# Substitutions in a minibinder against a DUF1203 domain-containing protein

The target was a DUF1203 domain-containing protein from Bacteroidota, possibly a single domain of it.

Target sequence: MRKFKIVPLSKEYAAQIRSTGTDSFGYAVIEQIATGLGPCRVSLKPFKKGIDTRLLISHSPFDIENPYNQPGPVFINKEEVEEYTDIHRFPPEIKANKKSFPLTLIGYSKEQLMVYTQQVGNDDVDELIPNLFDLHPEIDYLHARNAQACCYICKIERVSAPAL

Starting binder sequence: SSKKIEEFIKKAENFNKTQVKLNFNYLKFLKLRGKITDKDIEKFKEFLKKHYGFDDKFFKEFDKAFE

Predicted starting complex, target first:
């Protein structure tokens, strides 16, 4: 099976934001009782609506600034949660709920320019990801994003064959 | 503020549909932070309707992602 790597927001990144009450852009976090499913960008699991407390933060999933690469809003759980750990499989609780989590995959070059986009639709995202990496050498990494609003969910990296 | 939104519109005229969704996502976030107004958001929505053909159903589904 061709592999990829899911990269959630780290527990350490989220812990720093919780401790300061401010995001990496200096904005105060916005605390809410969850009115929707999210997901949490650390655990890559849905919120329990009406039960979980979440923080809305500013986050940039890019390493460089250019006029096309914008930060955006993401949710993290207010309480500490485990990072998503099954990193060679797309988060199953997101994948299983296509109605609440319609997905688009966005491919970025090494220069962090958008070079590819595809709605996941009814496709199996675990099969789609390795196929896209194989067919599109210009894609350095993918983002998984909400299909309608393009809210950032996670980064998806290529996995290099180990050196022998 | 109206100068800022006009700059976003000018840049967005050359974007594909996915990139302009990312820009609108960012504008919705800036509005939440009090950096732009409801009037600015409505101006960008009219641009999206006219230039990219988005409709009210799209905007309703868009807003669900922020729930």
């Amino acid at each position: 099976m061709r592999k990829f790597k899911i990269v959630p927001l780290s527990k350490e990144y989220a812990a720093q934001i919780r401790s300061t009450g401010t995001d990496s852009f200096g904005y105060a976090v916005i605390e809410q009782i969850a009115t929707g499913l999210g997901p949490c960008r650390v655990s890559l699991k849905p919120f329990k609506k009406g039960i979980d407390t979440r923080l809305l933060i500013s986050h940039s999933p890019f390493d460089i600034e250019n006029p096309y690469n914008q930060p955006g809003p993401v949710f993290i759980n207010k309480e500490e949660v485990e990072e998503y750990t099954d990193i060679h499989r797309f988060p199953p609780e997101i994948k299983a709920n296509k109605k609440s989590f319609p997905l688009t995959l966005i491919g970025y070059s090494k220069e962090q320019l958008m070079v590819y986009t595809q709605q996941v639709g009814n496709d199996d995202v675990d099969e789609l990801i390795p196929n896209l990496f194989d067919l599109h050498p210009e894609i350095d990494y993918l983002h998984a994003r909400n299909a309608q609003a393009c809210c950032y969910i996670c980064k998806i990296e290529r996995v290099s064959a180990p050196a022998l | 503020s109206s100068k800022k939104i006009e700059e976003f519109i000018k840049k967005a005229e050359n974007f594909n549909k996915t990139q302009v969704k990312l820009n609108f996502n960012y504008l919705k976030f800036l509005k939440l932070r009090g950096k732009i107004t409801d009037k600015d958001i409505e101006k960008f929505k009219e641009f999206l309707k006219k230039h990219y053909g988005f409709d009210d159903k799209f905007f309703k589904e868009f807003d669900k992602a922020f729930e």

Every structure and binding effect described here was predicted by computation, not measured.

1. The first mutant was N16S/K35R/E61L/E67K. Binder Asn16 grazed target Met114, Lys35 lay against target Tyr27, Glu61 met target Gln148, and the Glu67 backbone hydrogen-bonded to target Arg54. The set seemed not to matter for predicted binding, so the starting sequence remained the working design. Arg35 gained a hydrogen bond to target Tyr27 while Lys67 lost the backbone bond, changes that may have offset each other.

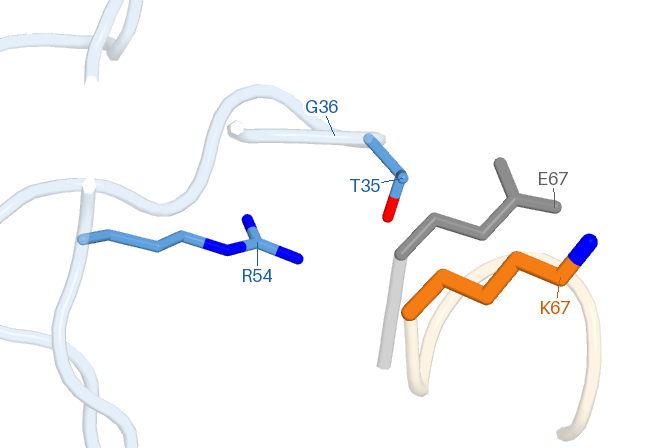
E67K beside target Thr35, Gly36 and Arg54, with the old side chain gray, the new one orange and target residues blue. Here and below, any dashes link polar atoms that lie close in one sampled model; the text goes by what most predictions agree on, which may be fewer bonds.

2. F62L replaced a helix 4 ring that rested on target Gln148 and Ala149. It appeared strongly detrimental to predicted binding and was dropped. Leu62 reached only target Ala149. Mutant 1 had lost the same Gln148 contact harmlessly, so the contacts did not explain the result; the ring may have supported the binder's fold.

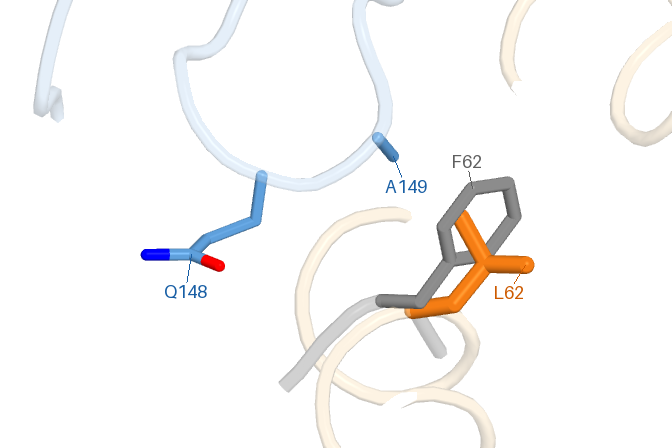
F62L with target Gln148 and Ala149.

3. F15Y/N25E/E61N/E67Y revisited binder positions 61 and 67 and changed Phe15, which lay on target Tyr68, and Asn25, which hydrogen-bonded to the target Ala149 backbone. According to the prediction, it bound worse than the working design. Glu25 traded that bond for a salt bridge with target Arg145. Burying a charge may have cost more than the bridge returned, though no substitution was isolated.

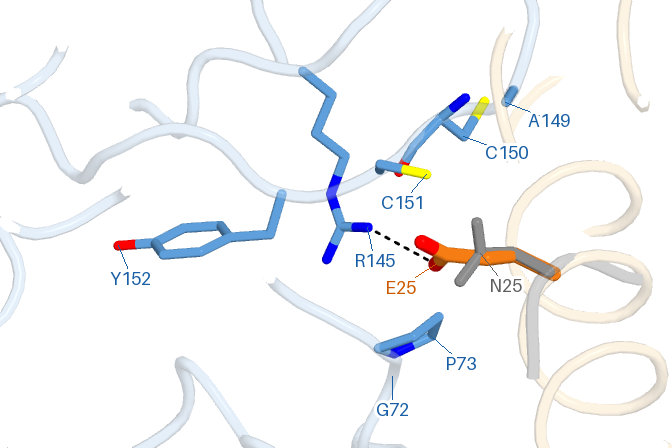
N25E with target Pro73, Arg145, Ala149 and Cys151.

4. F15K/T18I/Y26H/K31L altered binder Phe15, the noncontacting Lys31, Thr18 (on target Ile106, Met114 and Thr117) and Tyr26 (on target Gln70 and Pro71). Its computed binding outlook was strongly negative. Lys15 met target Met114 instead of Tyr68, and binder Gln19 lost its hydrogen bond to the Tyr68 backbone. A looser hold on that target loop probably contributed.

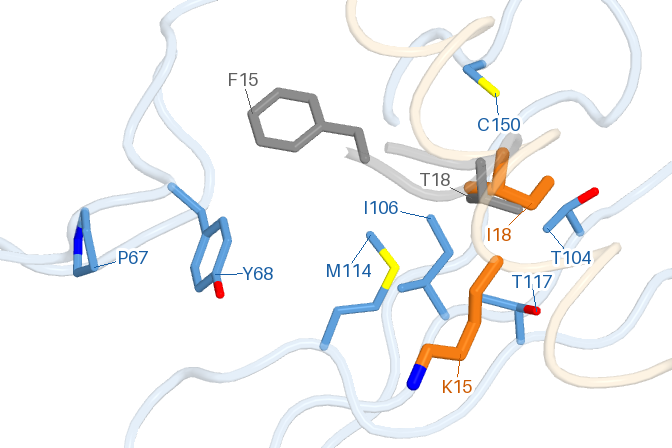
T18I and F15K with target Tyr68, Ile106, Met114 and Thr117.

5. T18Q/L22D/Y26D/K35F changed binder Thr18, Tyr26 and Lys35 along with Leu22, which sat against target Arg145 and Cys150. Modeling suggested that the binder lost much of its affinity. No reliable complex emerged, leaving no contacts to inspect. Aspartates, being costly to strip of water, were plausibly poor replacements for side chains that packed against the target.

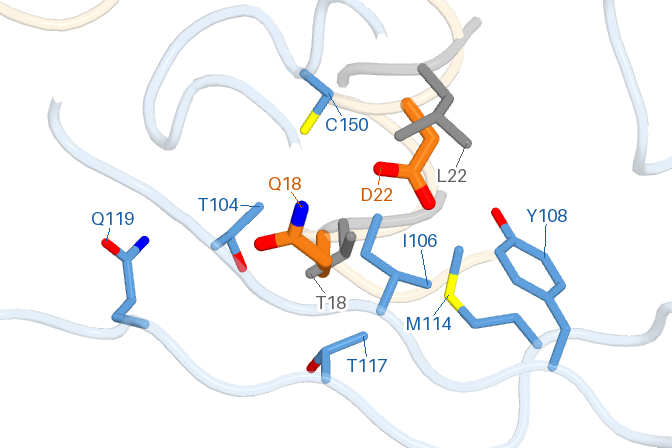
L22D and T18Q, overlaid on the working design's pose, with target Ile106, Met114, Thr117 and Cys150.

6. R33N removed a helix 2 arginine that formed a salt bridge with target Asp23, touched Tyr27 and Ile30, and hydrogen-bonded to the Ala28 backbone. It seemed to make no difference to predicted binding and was not adopted. Asn33 kept the contacts with target Tyr27 and Ala28, suggesting that the salt bridge was dispensable here.

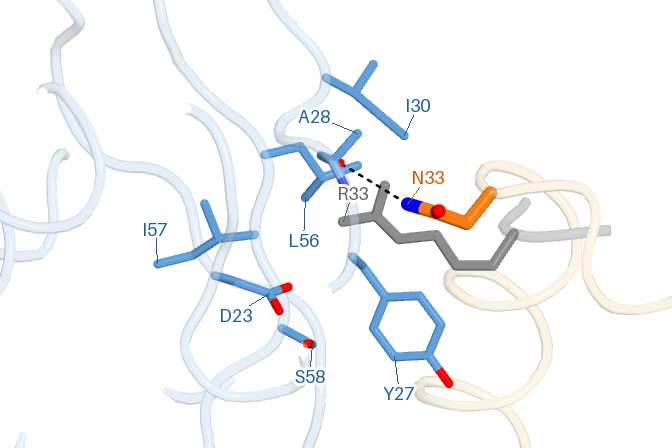
R33N with target Asp23, Tyr27, Ala28 and Ile30.

7. T18I/Y26S/R33F/F62L changed binder residues that touched, among others, target Ile106, Pro71, Tyr27 and Ala149, respectively. It appeared highly detrimental to modeled binding. The binder could not be placed with confidence. F62L, already damaging alone, may have accounted for much of the loss.

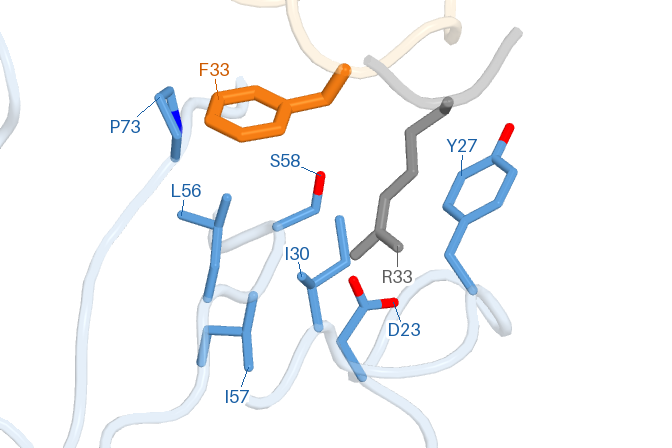
R33F with target Asp23, Tyr27, Ile30 and Ser58.

8. F29L shrank a helix 2 side chain that lay against target Ile57, Ser58 and Pro73. The mutant was predicted to bind better than the working design and replaced it. Leu29 left target Ile57, kept Ser58 and Pro73, and added Pro71 and Gly72, while binder Phe8 reached target Gln70. A compact, branched side chain probably fitted this proline-rich surface better than a flat ring.

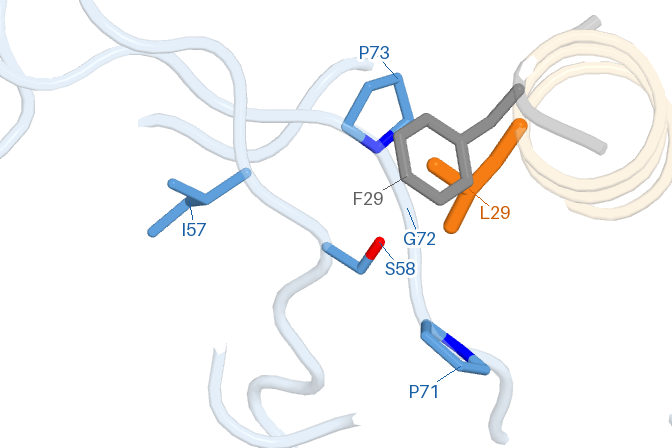
F29L with target Ile57, Ser58, Pro71, Gly72 and Pro73.

9. F8Y/K21D/E61I/F66M changed binder Phe8, Glu61 (now only grazing target Gln148), Phe66 (on target Pro73 and Cys151) and Lys21, which touched target Cys150 and hydrogen-bonded to the Ala147 backbone. The predicted outlook for binding was strongly negative. Asp21 lost that bond, Met66 lost target Cys151, and Tyr8 had no stable contact. Aspartate cannot donate a hydrogen bond to a backbone carbonyl as lysine can, one of several possible causes.

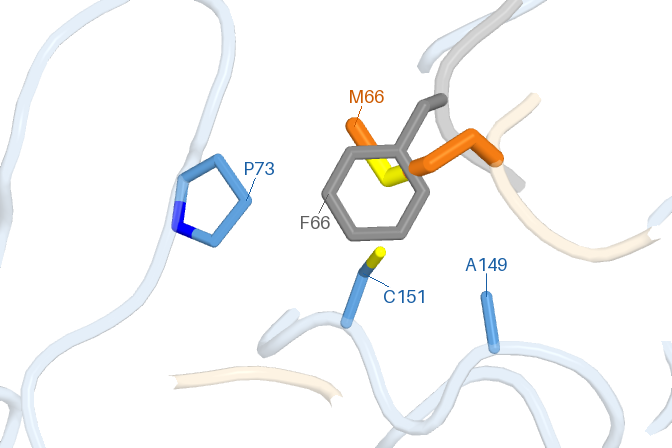
F66M with target Pro73, Ala149 and Cys151.

10. Y26H exchanged the helix 2 ring that rested on target Gln70 and Pro71. Modeling suggested that the binder retained its affinity, and the working design stayed unchanged. His26 kept both contacts and hydrogen-bonded to the target Pro71 backbone. Binder Phe15 meanwhile shifted from target Pro67 and Tyr68 to Met114, Val115 and Tyr116, perhaps canceling any gain.

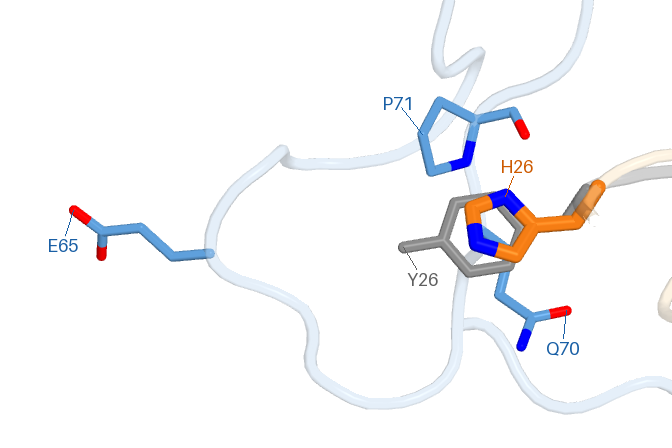
Y26H with target Glu65, Gln70 and Pro71.

11. L22E/N25F/Y26Q/E67D replaced binder Leu22, now against target Ile106, Arg145 and Cys150, and Asn25, against target Ala149 and Cys151, along with binder Tyr26 and Glu67. It seemed to hurt predicted binding badly. No dependable binding geometry was found. As in mutant 5, an acid in place of Leu22 was a suspect, but binder position 26 had changed both times too.

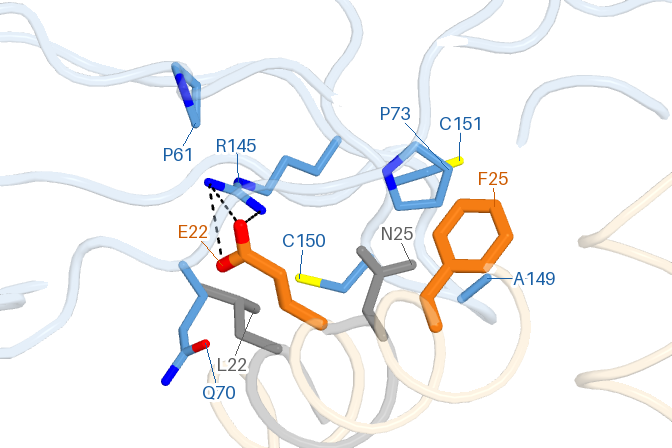
L22E and N25F with target Pro73, Arg145, Ala149, Cys150 and Cys151.

12. N16V/K21E/R33M/A65W changed binder Asn16, Lys21, Arg33 (now also hydrogen-bonded to target Ser58) and Ala65, which brushed target Phe75, Asn146, Ala149 and Cys151. It appeared severely detrimental to computed binding. Glu21 lost the bond to target Ala147, Met33 kept only target Tyr27, and Trp65 leaned on target Ala149. Lost hydrogen bonds or the tryptophan's bulk could have been responsible.

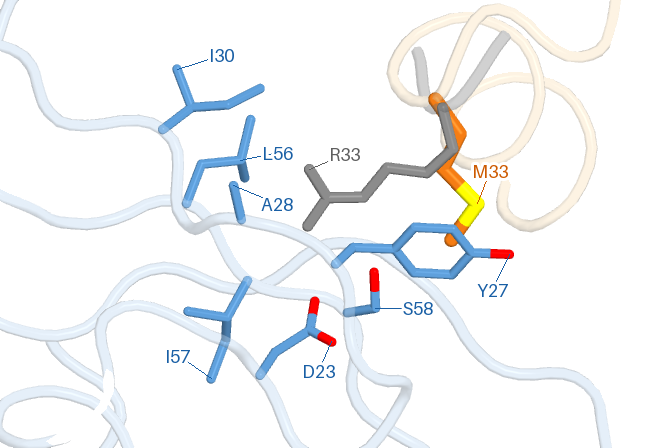
R33M with target Asp23, Tyr27, Ala28 and Ser58.

13. T18I alone changed the helix 2 threonine that sat among target Ile106, Met114 and Thr117. According to the prediction, it bound worse than the working design. Ile18 lost target Ile106, and binder Gln19 and Asn23 lost hydrogen bonds to the target Pro67 backbone. The larger side chain may have nudged the helix out of position.

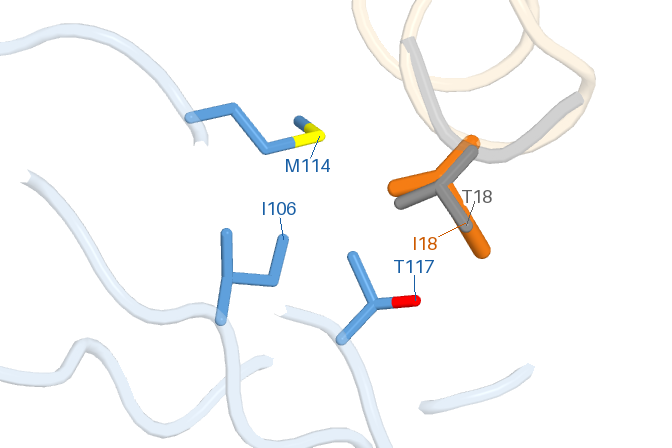
T18I with target Ile106, Met114 and Thr117.

14. Y26H/K28M/K39S/F58Y changed binder Tyr26, on target Gln70 and Pro71, two lysines without stable target contacts, and Phe58, which grazed target Gln148. Its predicted binding outlook was positive, and it became the working design. His26 again bonded to the target Pro71 backbone, Tyr58 settled against target Gln148, and Met28 and Ser39 stayed off the interface. Binder Thr18 gained a hydrogen bond to target Thr117, Lys21 switched its bond from target Ala147 to Gln148, and the Glu67 backbone bonded to that of target Gly36. Since Y26H alone had been neutral, the gain probably required at least one of the other substitutions.

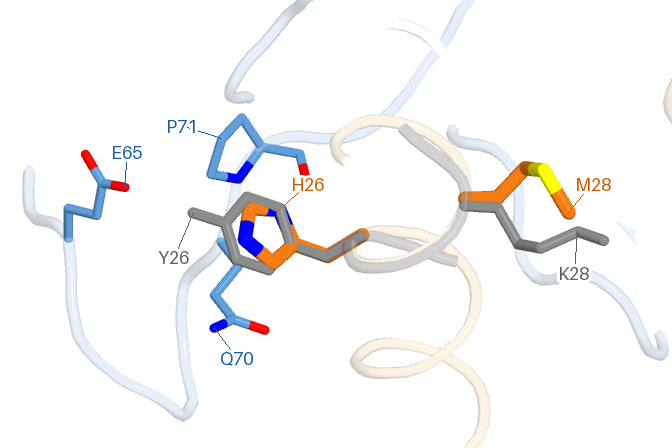
Y26H and K28M with target Glu65, Gln70 and Pro71.

15. N25L/H26N/F62Y/A65N replaced binder Asn25 and His26, bonded to the target backbone at Ala149 and Pro71, and binder Phe62 and Ala65, both beside target Ala149. Modeling suggested that the binder lost affinity. Leu25 lay on target Pro73, Cys150 and Cys151, and Asn26 bonded to target Gln70. Both backbone bonds were gone, and the new contacts apparently did not compensate.

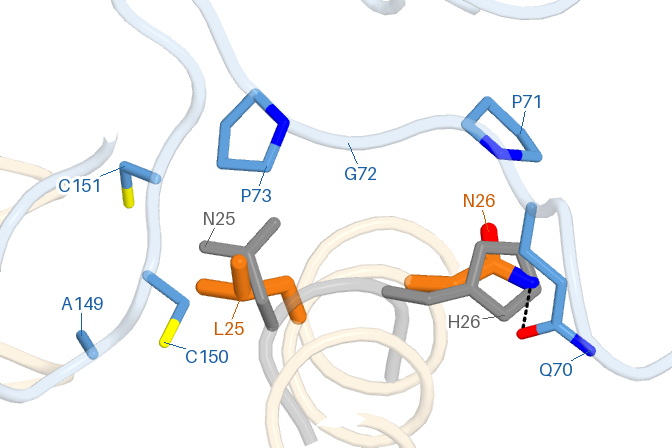
N25L and H26N with target Gln70, Pro71, Pro73, Ala149 and Cys151.

16. F15W/N23A/N25H/A65G changed binder Asn25, Ala65, Phe15 (on target Pro67 and Tyr68) and Asn23, which hydrogen-bonded to target Gln70 and the Pro67 backbone. It seemed to hurt predicted binding. Trp15 and His25 preserved their predecessors' contacts, but Ala23 made no stable ones. Its lost bonds, or glycine destabilizing helix 4, may have explained the decline.

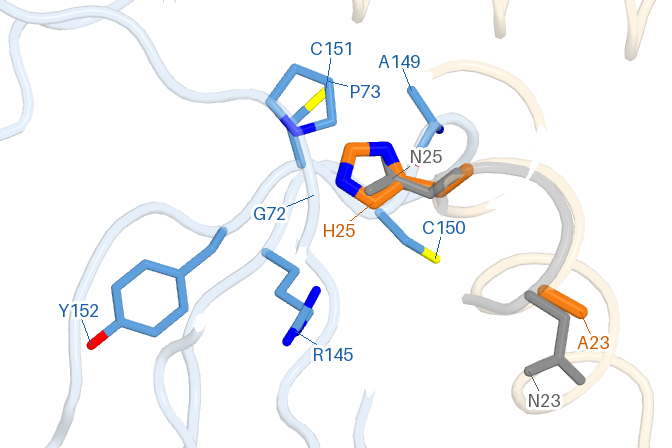
N25H and N23A with target Pro73, Ala149, Cys150 and Cys151.

17. F15M/Q19M/R33L/A65F changed binder Phe15, Arg33, Ala65 and Gln19, which touched target Met114 and hydrogen-bonded to the Tyr68 backbone. It appeared very detrimental to predicted binding. Met15 lost steady contact, while Met19 and Leu33 still touched the target but formed no polar bonds. Added packing by Phe65 on target Asn146, Ala149 and Cys151 apparently could not offset these losses.

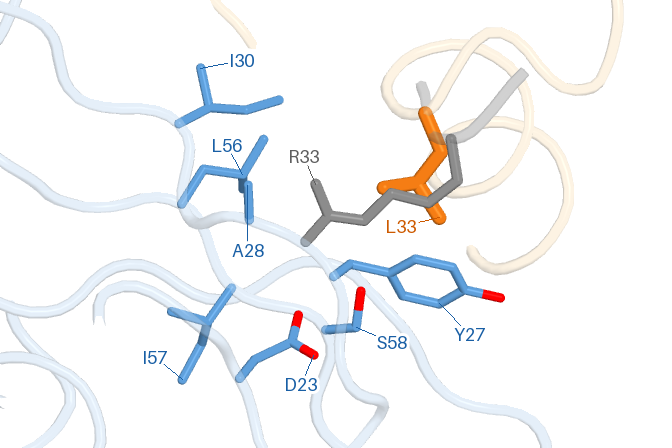
R33L with target Asp23, Tyr27, Ala28 and Ser58.

The best design was mutant 14, which carried Y26H/K28M/F29L/K39S/F58Y relative to the start. It was predicted to bind far better than the starting design, with a confidently modeled interface.

Final sequence: SSKKIEEFIKKAENFNKTQVKLNFNHLMLLKLRGKITDSDIEKFKEFLKKHYGFDDKYFKEFDKAFE

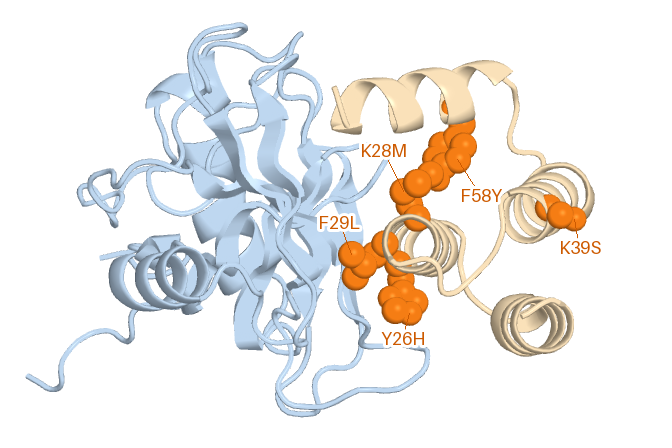
The whole final complex, with the target pale blue, the binder pale orange and side chains that differ from the start as orange spheres.

The predictions favored an interface carried by binder helix 2, mixing compact hydrophobic side chains with hydrogen bonds to the target's loops. Single substitutions gave the firmest evidence: leucine over phenylalanine at binder position 29, threonine over isoleucine at 18, and phenylalanine over leucine at 62 in helix 4. Position 26 accepted tyrosine or histidine. Position 33 accepted arginine or, in the starting design, asparagine, both of which bonded to the target Ala28 backbone.

Combined substitutions gave weaker support for hydrophobic binder residues at Phe15, Leu22 and Phe66, for Tyr58 against target Gln148, and for hydrogen-bonding side chains at binder Gln19, Lys21, Asn23 and Asn25. The predictions disfavored mutants that put acids at binder positions 21, 22 or 25, or nonpolar side chains at 19, 23, 25 or 33, although none of those changes was tested alone.